The target was a HIT family protein from Actinomycetes, possibly a single domain of it: MSGRTPVTVVAETDAVLAFEHTHPSHPVHIVVMPKQHTPSLVDLGEGGDALLLKVLTVARDVAARVQEEHGAARVTANLGSYQESEHLHIHVTYGHQLESA

The starting antibody Fv, numbered sequentially along its heavy (H:) and light (L:) chains, was: VH: QVQLVQSGAEVKETGESLNISCKVSGNNSTALIISWVRQMPGNGLEWMGRIFTYEGIANYRPSFQGHVTISADKSTSTAYLQWRSLKASDTAMYYCAREYLPEGVWGRTNGAFDIWGQGTMVTVSS VL: EIVMTQSPLTLPVTPGAPASISCRSSQSLLHSNGNNLLDWYLQKPGQSPQLLIYLASNRFSGVPDRFSGSGSGTDFTLKISRVEAEDVGVYYCMQFLEGNDFGQGTRLEIK

In silico complex, binder last:
Amino acid sequence: MSGRTPVTVVAETDAVLAFEHTHPSHPVHIVVMPKQHTPSLVDLGEGGDALLLKVLTVARDVAARVQEEHGAARVTANLGSYQESEHLHIHVTYGHQLESA
Amino acid sequence: QVQLVQSGAEVKETGESLNISCKVSGNNSTALIISWVRQMPGNGLEWMGRIFTYEGIANYRPSFQGHVTISADKSTSTAYLQWRSLKASDTAMYYCAREYLPEGVWGRTNGAFDIWGQGTMVTVSS
Amino acid sequence: EIVMTQSPLTLPVTPGAPASISCRSSQSLLHSNGNNLLDWYLQKPGQSPQLLIYLASNRFSGVPDRFSGSGSGTDFTLKISRVEAEDVGVYYCMQFLEGNDFGQGTRLEIK
């Protein structure tokens, strides 16, 4: 519980939320995730392919805006030991990887 | 459809602790931004603070910072408003509300309240 | 904090007549994307508030078209073209550009 920096939302639909990562690994680091629990890119749960398409549509729009503003964007989904949570995150990033403090 | 169901009315004494809840039901309940709004008897609406339930990140109106705690349990899709020590001036109706804004307002930290809970009346006697 | 000032605070209206409620903010609510971050809510007697208008002028789903919102920057207006008995309640504007601040409310009454 804290008065930490508020979450910054960059896009939202009924099924999908896109927000600036609270612990970014890159100078631009946006997370796009379904609002319904979705274990991973390869285990889509009850939402199935239809929900994945909604997530990727938002991720595409976010990536397009990052590319327009910065000249490039990377879109990544992590699996297995690379995946830190049990819920699908699509990362949209730009810039060089940041170092931890 | 998302619905917000709040815990029942409370009658308490000054100095007591209290935890009231706002359970989010329906699909699309995992990653929500939930605000708490106070309405003192005979008065208007006052935003207290909000929480991003997935990350557990809460933000407060300065006047409520330190007096209340807003938290969430994402496994049960429930947000909480908590007092460690109630004051008589805490007598009020408390609403939870979902923040949602489909227009794609890049970089916003707040939103419109499109879904509201039914309210929890809290009465604090001295 | 942005101070939100509504007028009038009480609005008695004959059924079928138009109604107009003013909301002024202490600073511009215009976001860099061109949207005014201002909502209107109605709280009917004994009920939770409900969203009527978002982003100054957009009617929320299910809201009758007799409700309309207008304005920009610091001055906003909610209009009801023909007041019905079910419209009784307290109307609030709310800004969400920086935090959330409600106006004091306007009580609409049938006279």
């Amino acid at each position: 519980m804290s008065g930490r920096t508020p979450v910054t939302v960059v896009a939202e639909t009924d099924a999908v939320l896109a927000f600036e990562h609270t612990h970014p690994s890159h100078p631009v680091h946006i997370v796009v995730m379904p609002k319904q629990h979705t274990p991973s890119l390869v285990d889509l749960g009850e939402g199935g392919d239809a929900l994945l398409l909604k997530v990727l549509t938002v991720a595409r729009d976010v990536a397009a805006r990052v590319q327009e503003e910065h000249g490039a964007a990377r879109v990544t989904a992590n699996l297995g030991s690379y995946q830190e949570s049990e819920h699908l995150h699509i990362h949209v990033t730009y810039g060089h990887q940041l170092e931890s403090a | 459809q998302v619905q917000l169901v709040q815990s029942g009315a409370e009658v308490k004494e000054t100095g007591e602790s209290l935890n009231i809840s706002c359970k989010v039901s329906g699909n699309n309940s995992t990653a929500l931004i939930i605000s708490w709004v106070r309405q003192m008897p005979g008065n208007g609406l006052e935003w207290m603070g909000r929480i991003f339930t997935y990350e557990g990140i809460a933000n407060y109106r300065p006047s409520f910072q330190g007096h209340v705690t807003i938290s969430a349990d994402k496994s049960t899709s429930t947000a909480y408003l908590q007092w460690r020590s109630l004051k008589a001036s805490d007598t009020a109706m408390y609403y939870c509300a979902r923040e949602y804004l489909p227009e794609g307002v890049w970089g916003r930290t707040n939103g419109a309240f499109d879904i509201w809970g039914q309210g929890t009346m809290v009465t604090v006697s001295s | 904090e942005i101070v939100m000032t509504q007028s009038p605070l009480t609005l008695p209206v004959t059924p079928g007549a138009p109604a107009s409620i003013s909301c002024r903010s202490s600073q511009s609510l215009l976001h860099s994307n061109g949207n005014n971050l201002l909502d209107w809510y109605l709280q009917k007697p004994g009920q939770s508030p409900q969203l009527l208008i978002y982003l100054a002028s957009n009617r929320f789903s299910g809201v009758p078209d007799r409700f309309s919102g207008s304005g920009s920057g610091t001055d906003f207006t909610l209009k009801i073209s023909r007041v019905e008995a079910e419209d009784v309640g307290v109307y609030y504007c709310m800004q969400f550009l920086e935090g959330n601040d409600f106006g004091q409310g306007t009580r609409l009454e049938i006279k």

However plausible they seem, all structures and binding effects here were computed, not measured.

The first mutant changed H:Asn59 to Phe, H:Gly104 to Phe and H:Val105 to Tyr. H:Asn59 had hydrogen-bonded to the backbone of the target's Arg4 and rested on Pro6, while the other two grazed Val10 and Val9, respectively. The mutant was a far poorer predicted binder and was discarded. It could not be placed reliably on the target. The lost hydrogen bond or crowding by the new rings might have been responsible.

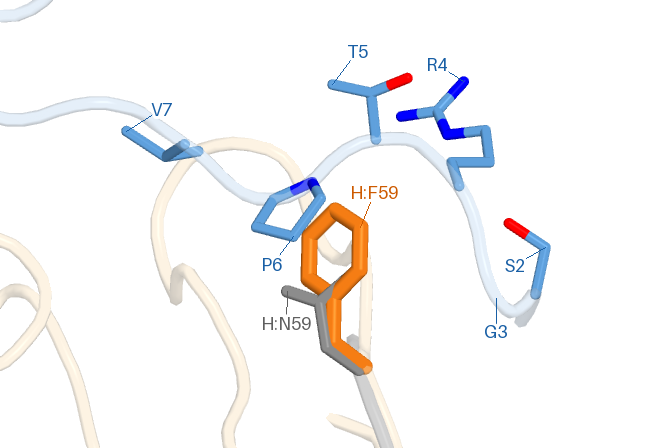
H:Asn59 to Phe, overlaid on the earlier pose by target residues Ser2 to Val7, with the old side chain gray, the new one orange and the target's residues blue. Dashes in these pictures mark polar contacts in a single prediction; the text counts only contacts that most of the models share.

Next came H:Ser29 to Leu in CDR-H1, where the serine had only brushed the target's Lys35. This mutant was expected to be a stronger binder and became the working design. The leucine lay against Lys35 and Gln36, probably covering the nonpolar stretches of their side chains. Nearby, H:Asn27 reached Gln36, and H:Ala31 gained contact with Met33 and a backbone hydrogen bond to Lys35.

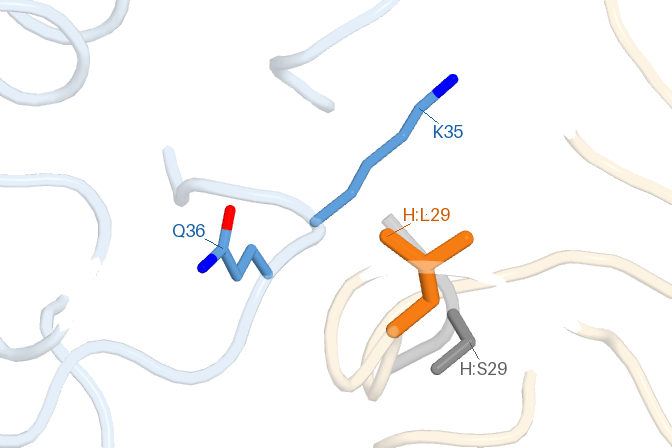
H:Ser29 to Leu beside the target's Lys35 and Gln36.

In CDR-H2, H:Ile57 to Tyr replaced a side chain nestled against the target's Arg4, Val7 and Thr22. The edit was expected to reduce affinity and was dropped. The tyrosine kept Thr22, and both touched and hydrogen-bonded to His23, but it left Arg4 and Val7. The compact isoleucine apparently suited the target's N-terminal loop better than a long ring did.

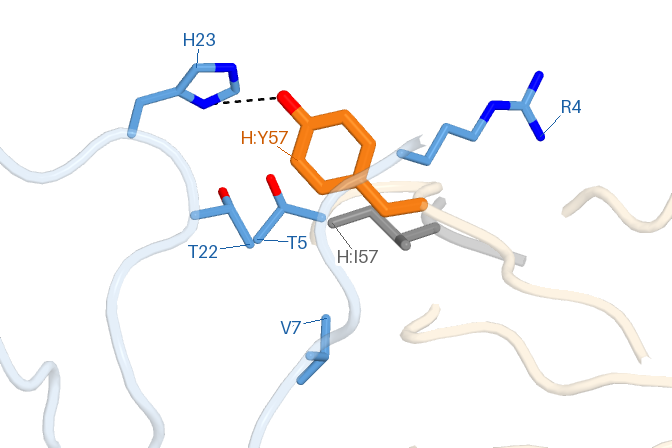
H:Ile57 to Tyr among the target's Arg4, Thr5, Val7, Thr22 and His23.

H:Thr109 to Val exchanged a hydroxyl for a methyl on a CDR-H3 residue that sat against the target's Pro6 and Thr8. The result was a poorer predicted binder, so the threonine stayed. The valine made no lasting contact, the antibody shifted, and H:Tyr100 lost its hydrogen bond to the Asp14 backbone. Since the two residues are similar in shape, the hydroxyl may have helped position the loop.

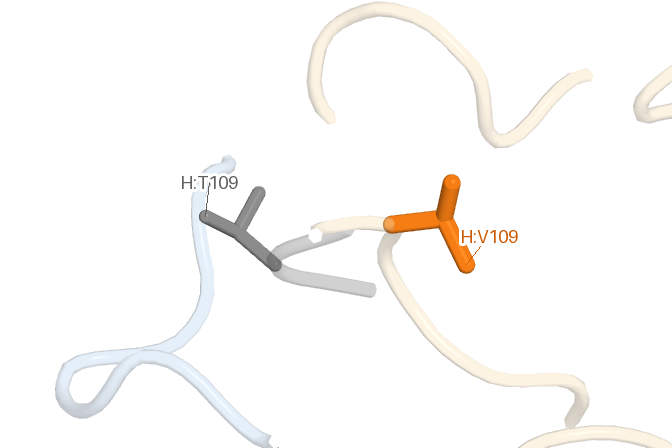
H:Thr109 to Val, with the old binder overlaid on the new pose and no target residue near enough to draw.

Another mutant combined H:Leu101 to Ile, H:Val105 to Gly and H:Arg108 to Tyr. The leucine had lightly touched the target's Glu12, and the valine had skimmed Val9, Val10 and Ala11. The arginine had formed a salt bridge with Glu12 and met Val9 through both packing and a backbone hydrogen bond. The combination was expected to be a much weaker binder and was set aside. The isoleucine reached Val9 and bonded to Glu12 through its backbone, and the glycine remained marginal. The tyrosine kept only the backbone bond. The missing salt bridge was a plausible cost, though this mutant could not separate the edits.

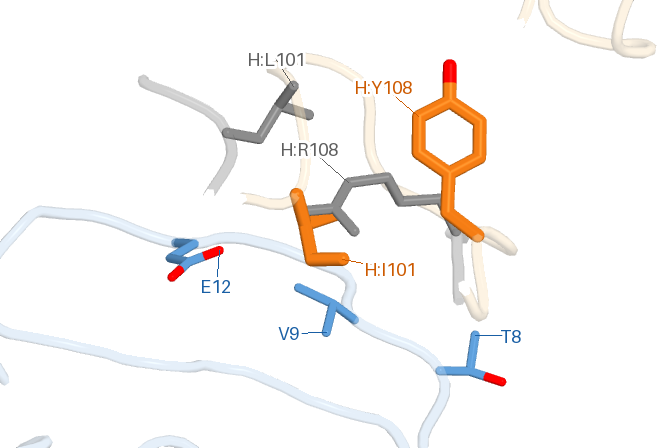
H:Arg108 to Tyr and H:Leu101 to Ile near the target's Thr8, Val9 and Glu12.

H:Tyr54 to Ser, H:Arg98 to His and H:Tyr100 to Asn were then made together. H:Tyr54 had pressed against the target's Met33, His87 and His89 and hydrogen-bonded to Ser85. H:Arg98 had grazed Asp14, while H:Tyr100 had covered Glu12, Thr13 and Asp14 and hydrogen-bonded to the Asp14 backbone. Predicted affinity fell sharply, and none of the edits was kept. No dependable complex emerged, perhaps because small polar residues could not replace the broad surfaces of the rings.

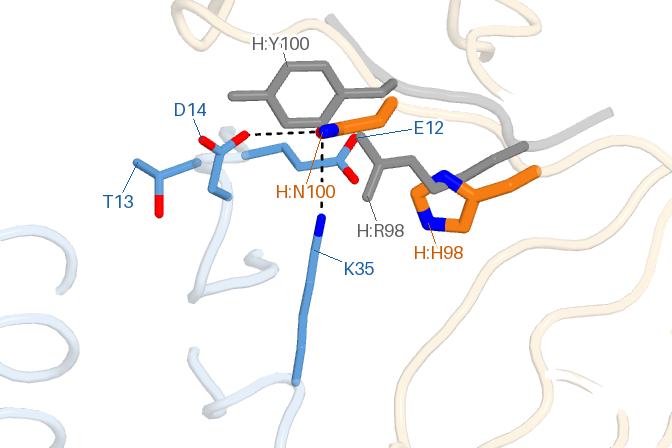
H:Tyr100 to Asn and H:Arg98 to His by the target's Glu12, Thr13, Asp14 and Lys35.

H:Tyr54 to Trp enlarged the ring that lay by the target's Met33, Ser85, His87 and His89. Predicted binding was essentially unchanged, and the working design retained tyrosine. The tryptophan kept Met33 but traded the histidines and the Ser85 hydrogen bond for Val7, Leu17 and Phe19, while CDR-H1 lost contacts with Gln36 and His37. The added hydrophobic packing seemed to balance those losses.

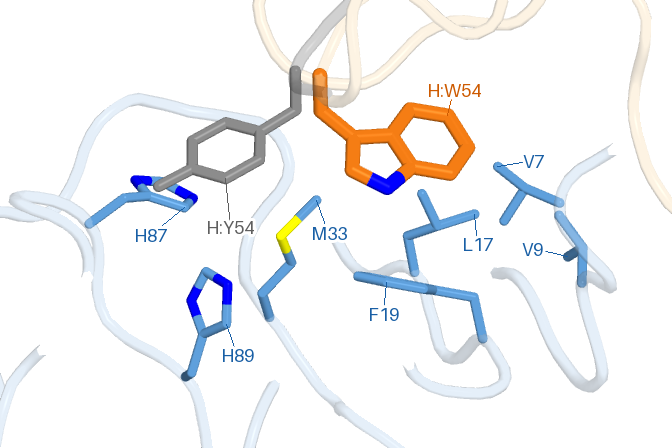
H:Tyr54 to Trp among the target's Val7, Val9, Leu17, Phe19, Met33, His87 and His89.

H:Arg108 to Tyr was then tried alone, replacing the residue that leaned on the target's Val9 and paired with Glu12. This mutant was expected to be a weaker binder and was not adopted. The backbone bond to Val9 survived, but the packing and salt bridge did not, and H:Ile57 left Val7. A flexible, positively charged side chain probably suited this acidic neighborhood better than a neutral ring.

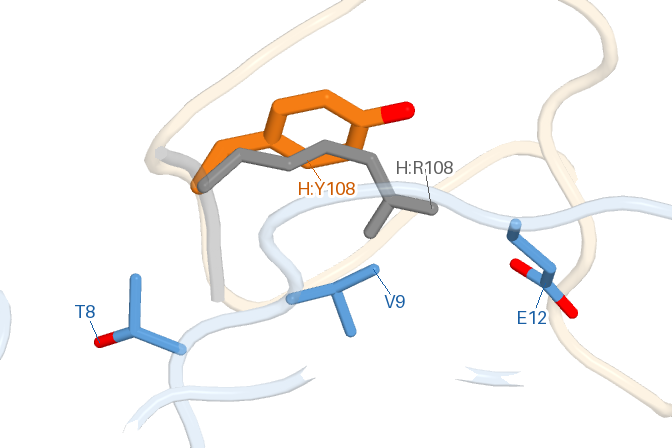
H:Arg108 to Tyr beside the target's Thr8, Val9 and Glu12.

H:Tyr100 to Asp altered the residue spanning the target's Glu12, Thr13 and Asp14. It gave a much poorer predicted binder, and the tyrosine stayed. The model found no convincing binding arrangement. Aspartate removed the ring and brought a negative charge close to acidic target residues, both likely penalties.

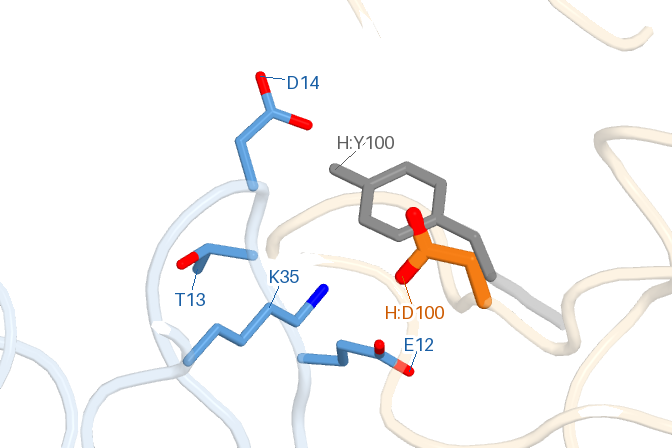
H:Tyr100 to Asp near the target's Glu12, Thr13, Asp14 and Lys35.

Back in CDR-H1, H:Asn27 to Thr changed a residue resting on the target's Gln36. The edit was expected to reduce affinity greatly and was rejected. The threonine had no persistent contact, H:Ala31 lost Met33, and H:Tyr100 lost its hold on Asp14. The local contact alone hardly explained so large an effect, and branching near the backbone may have disturbed the loop.

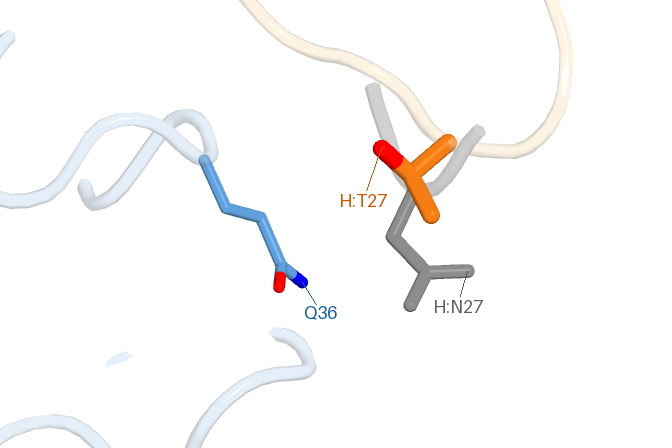
H:Asn27 to Thr beside the target's Gln36.

The next mutant joined H:Asn28 to Asp, H:Tyr100 to Leu and H:Trp106 to Phe. H:Asn28 had shared a backbone hydrogen bond with the target's His37, H:Tyr100 had covered Glu12 through Asp14, and H:Trp106 had lain against Val10 and Arg65. This was a far poorer predicted binder and went no further. Its position on the target was uncertain. Reduced aromatic surface in CDR-H3 may have mattered, but no single edit could be blamed.

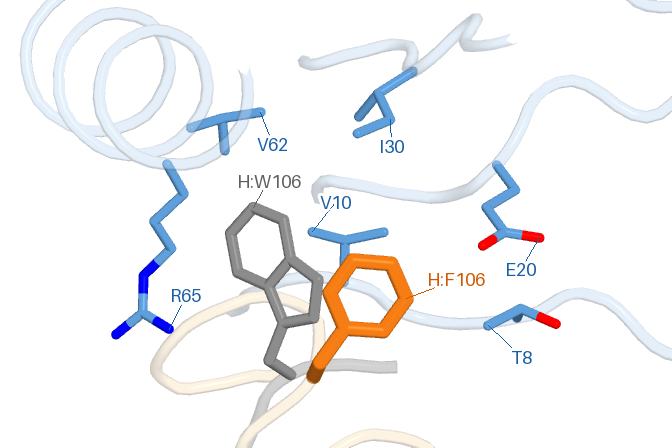
H:Trp106 to Phe, overlaid on the earlier pose by the target's Thr8, Val10, Glu20, Ile30, Val62 and Arg65.

H:Ala31 to Val enlarged a residue that touched the target's Met33 and shared a backbone hydrogen bond with Lys35. The edit was expected to enhance affinity and joined H:Leu29 in the working design. The valine kept both interactions and added packing with Leu17, Lys35 and His87, while H:Asn28 settled against His37. Its extra methyl groups probably filled space that alanine had left empty, outweighing the loss of contact between H:Ile57 and Val7.

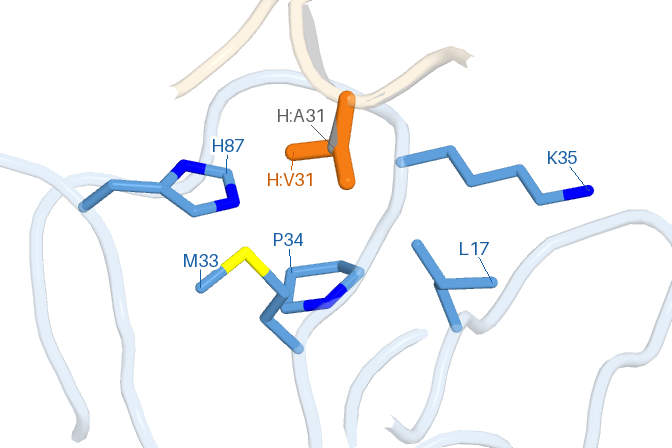
H:Ala31 to Val among the target's Leu17, Met33, Pro34, Lys35 and His87.

H:Leu101 to Ile was then made alone. By now the leucine rested on the target's Val9 and hydrogen-bonded to Glu12 through its backbone. The mutant was expected to be a weaker binder, so leucine remained. The isoleucine only grazed Glu12, and H:Asn28 lost its packing on His37. Isoleucine had reached Val9 in the earlier combination, so its fit seemed to depend on the surrounding loop, which here favored leucine's shape.

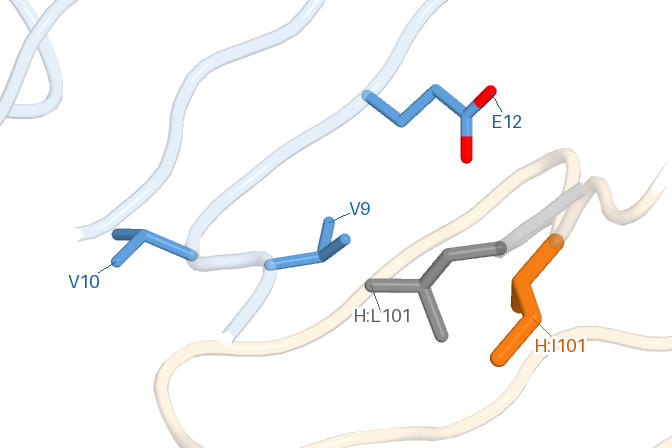
H:Leu101 to Ile near the target's Val9, Val10 and Glu12.

H:Phe52 to Gly removed the CDR-H2 ring seated on the target's Val7, Leu17 and Phe19. The outcome was a far poorer predicted binder, which was discarded. No trustworthy pose was found, probably because glycine left this hydrophobic patch uncovered and may also have loosened the loop.

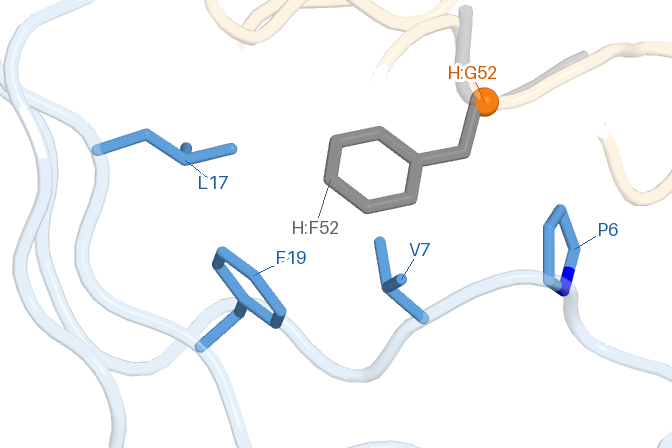
H:Phe52 to Gly, overlaid on the earlier pose by the target's Pro6, Val7, Leu17 and Phe19.

H:Phe52 to Ser put a small polar group in place of the same ring over the target's Val7, Leu17 and Phe19. It too was expected to be a much weaker binder and was dropped. Again the complex was poorly defined. Serine is less flexible than glycine, so the shared result pointed to lost hydrophobic bulk as the main cause.

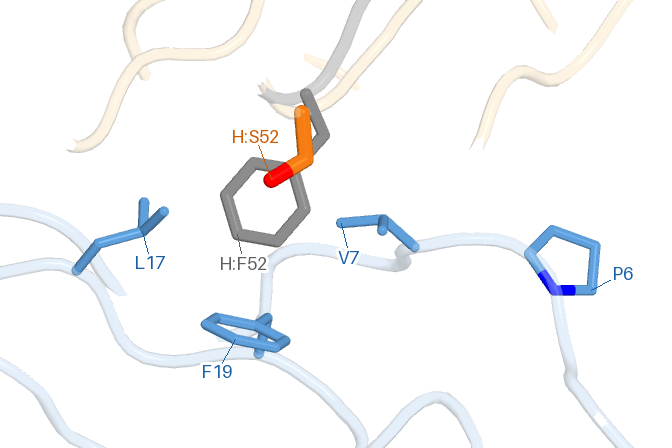
H:Phe52 to Ser by the target's Pro6, Val7, Leu17 and Phe19.

H:Leu101 to Glu introduced a charge where leucine met the target's Val9 and Glu12. This edit was expected to reduce affinity severely and was not kept. The antibody had no credible placement. A carboxylate was probably ill suited both to nonpolar Val9 and to negatively charged Glu12.

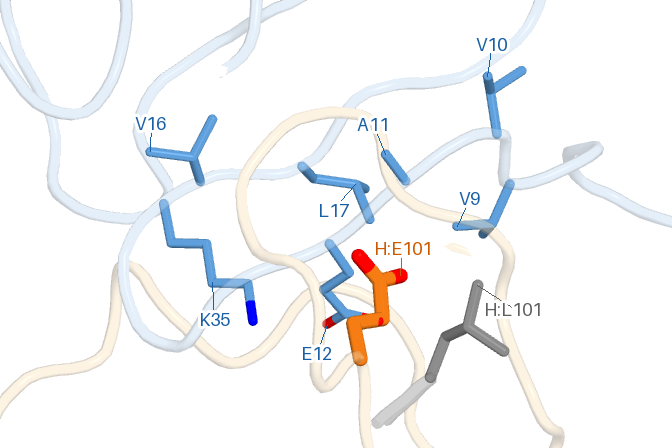
H:Leu101 to Glu, overlaid on the earlier pose by the target's Val9 to Glu12, Val16, Leu17 and Lys35.

A further mutant combined H:Tyr100 to Phe, H:Ala112 to Asp and L:Asn100 to His. The tyrosine had covered the target's Glu12 through Asp14 and hydrogen-bonded to the Asp14 backbone, whereas the other two had no steady contact. It was a better predicted binder, and all three edits entered the working design. The phenylalanine kept Glu12 and Thr13 but gave up Asp14, and the other new residues still did not engage the target. Elsewhere, H:Arg50 gained a hydrogen bond to the Val7 backbone, H:Glu55 packed against Thr22, and H:Arg108 reached Glu20. The benefit may therefore have been indirect, and no one edit could be credited.

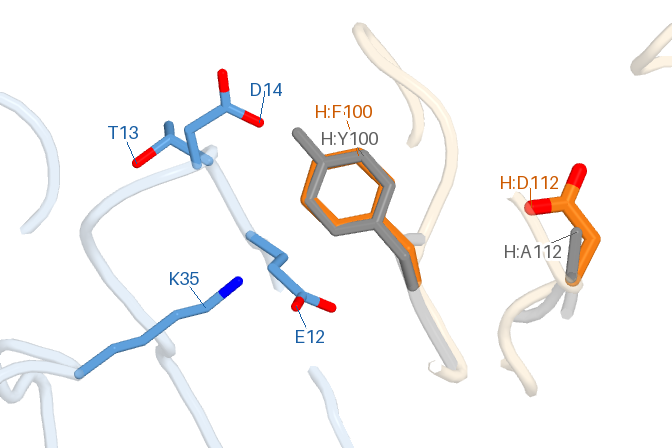
H:Tyr100 to Phe and H:Ala112 to Asp near the target's Glu12, Thr13, Asp14 and Lys35.

That mutant was the best overall and a far better predicted binder than the start. It carried H:Ser29 to Leu, H:Ala31 to Val, H:Tyr100 to Phe, H:Ala112 to Asp and L:Asn100 to His: VH: QVQLVQSGAEVKETGESLNISCKVSGNNLTVLIISWVRQMPGNGLEWMGRIFTYEGIANYRPSFQGHVTISADKSTSTAYLQWRSLKASDTAMYYCAREFLPEGVWGRTNGDFDIWGQGTMVTVSS VL: EIVMTQSPLTLPVTPGAPASISCRSSQSLLHSNGNNLLDWYLQKPGQSPQLLIYLASNRFSGVPDRFSGSGSGTDFTLKISRVEAEDVGVYYCMQFLEGHDFGQGTRLEIK

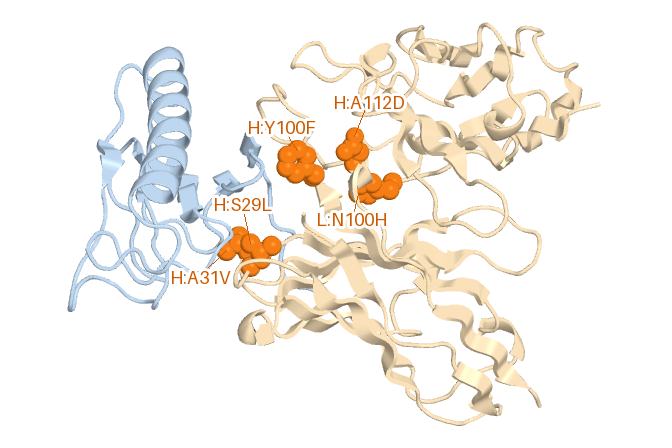
The whole final complex, with the target pale blue, the binder pale orange and side chains differing from the start as orange spheres.

The predictions favored an interface carried by the heavy chain. In CDR-H1, they preferred H:Leu29 against the target's Lys35 and Gln36, H:Val31 against Leu17, Met33 and His87, and H:Asn27 beside Gln36, with backbone bonds to Lys35 and His37. In CDR-H2, they favored hydrophobic bulk at H:Phe52 over the target's Val7, Leu17 and Phe19, either tyrosine or tryptophan at H:54, and compact H:Ile57 near Arg4.

In CDR-H3, the models favored an aromatic ring at H:100 over the target's Glu12 and Thr13, H:Leu101 against Val9, and threonine at H:109. They also preferred a positive H:Arg108, whose salt bridge had moved from Glu12 to Glu20 in the final complex. H:Trp106 lay against Val10, Ala11, Val62 and Arg65, and H:Asn59 bonded to the Arg4 backbone, though neither was tested alone. The predictions argued against shrinking H:Phe52, placing acidic residues at H:100 or H:101, and assuming that seemingly mild swaps at H:27, H:101 or H:109 would be harmless.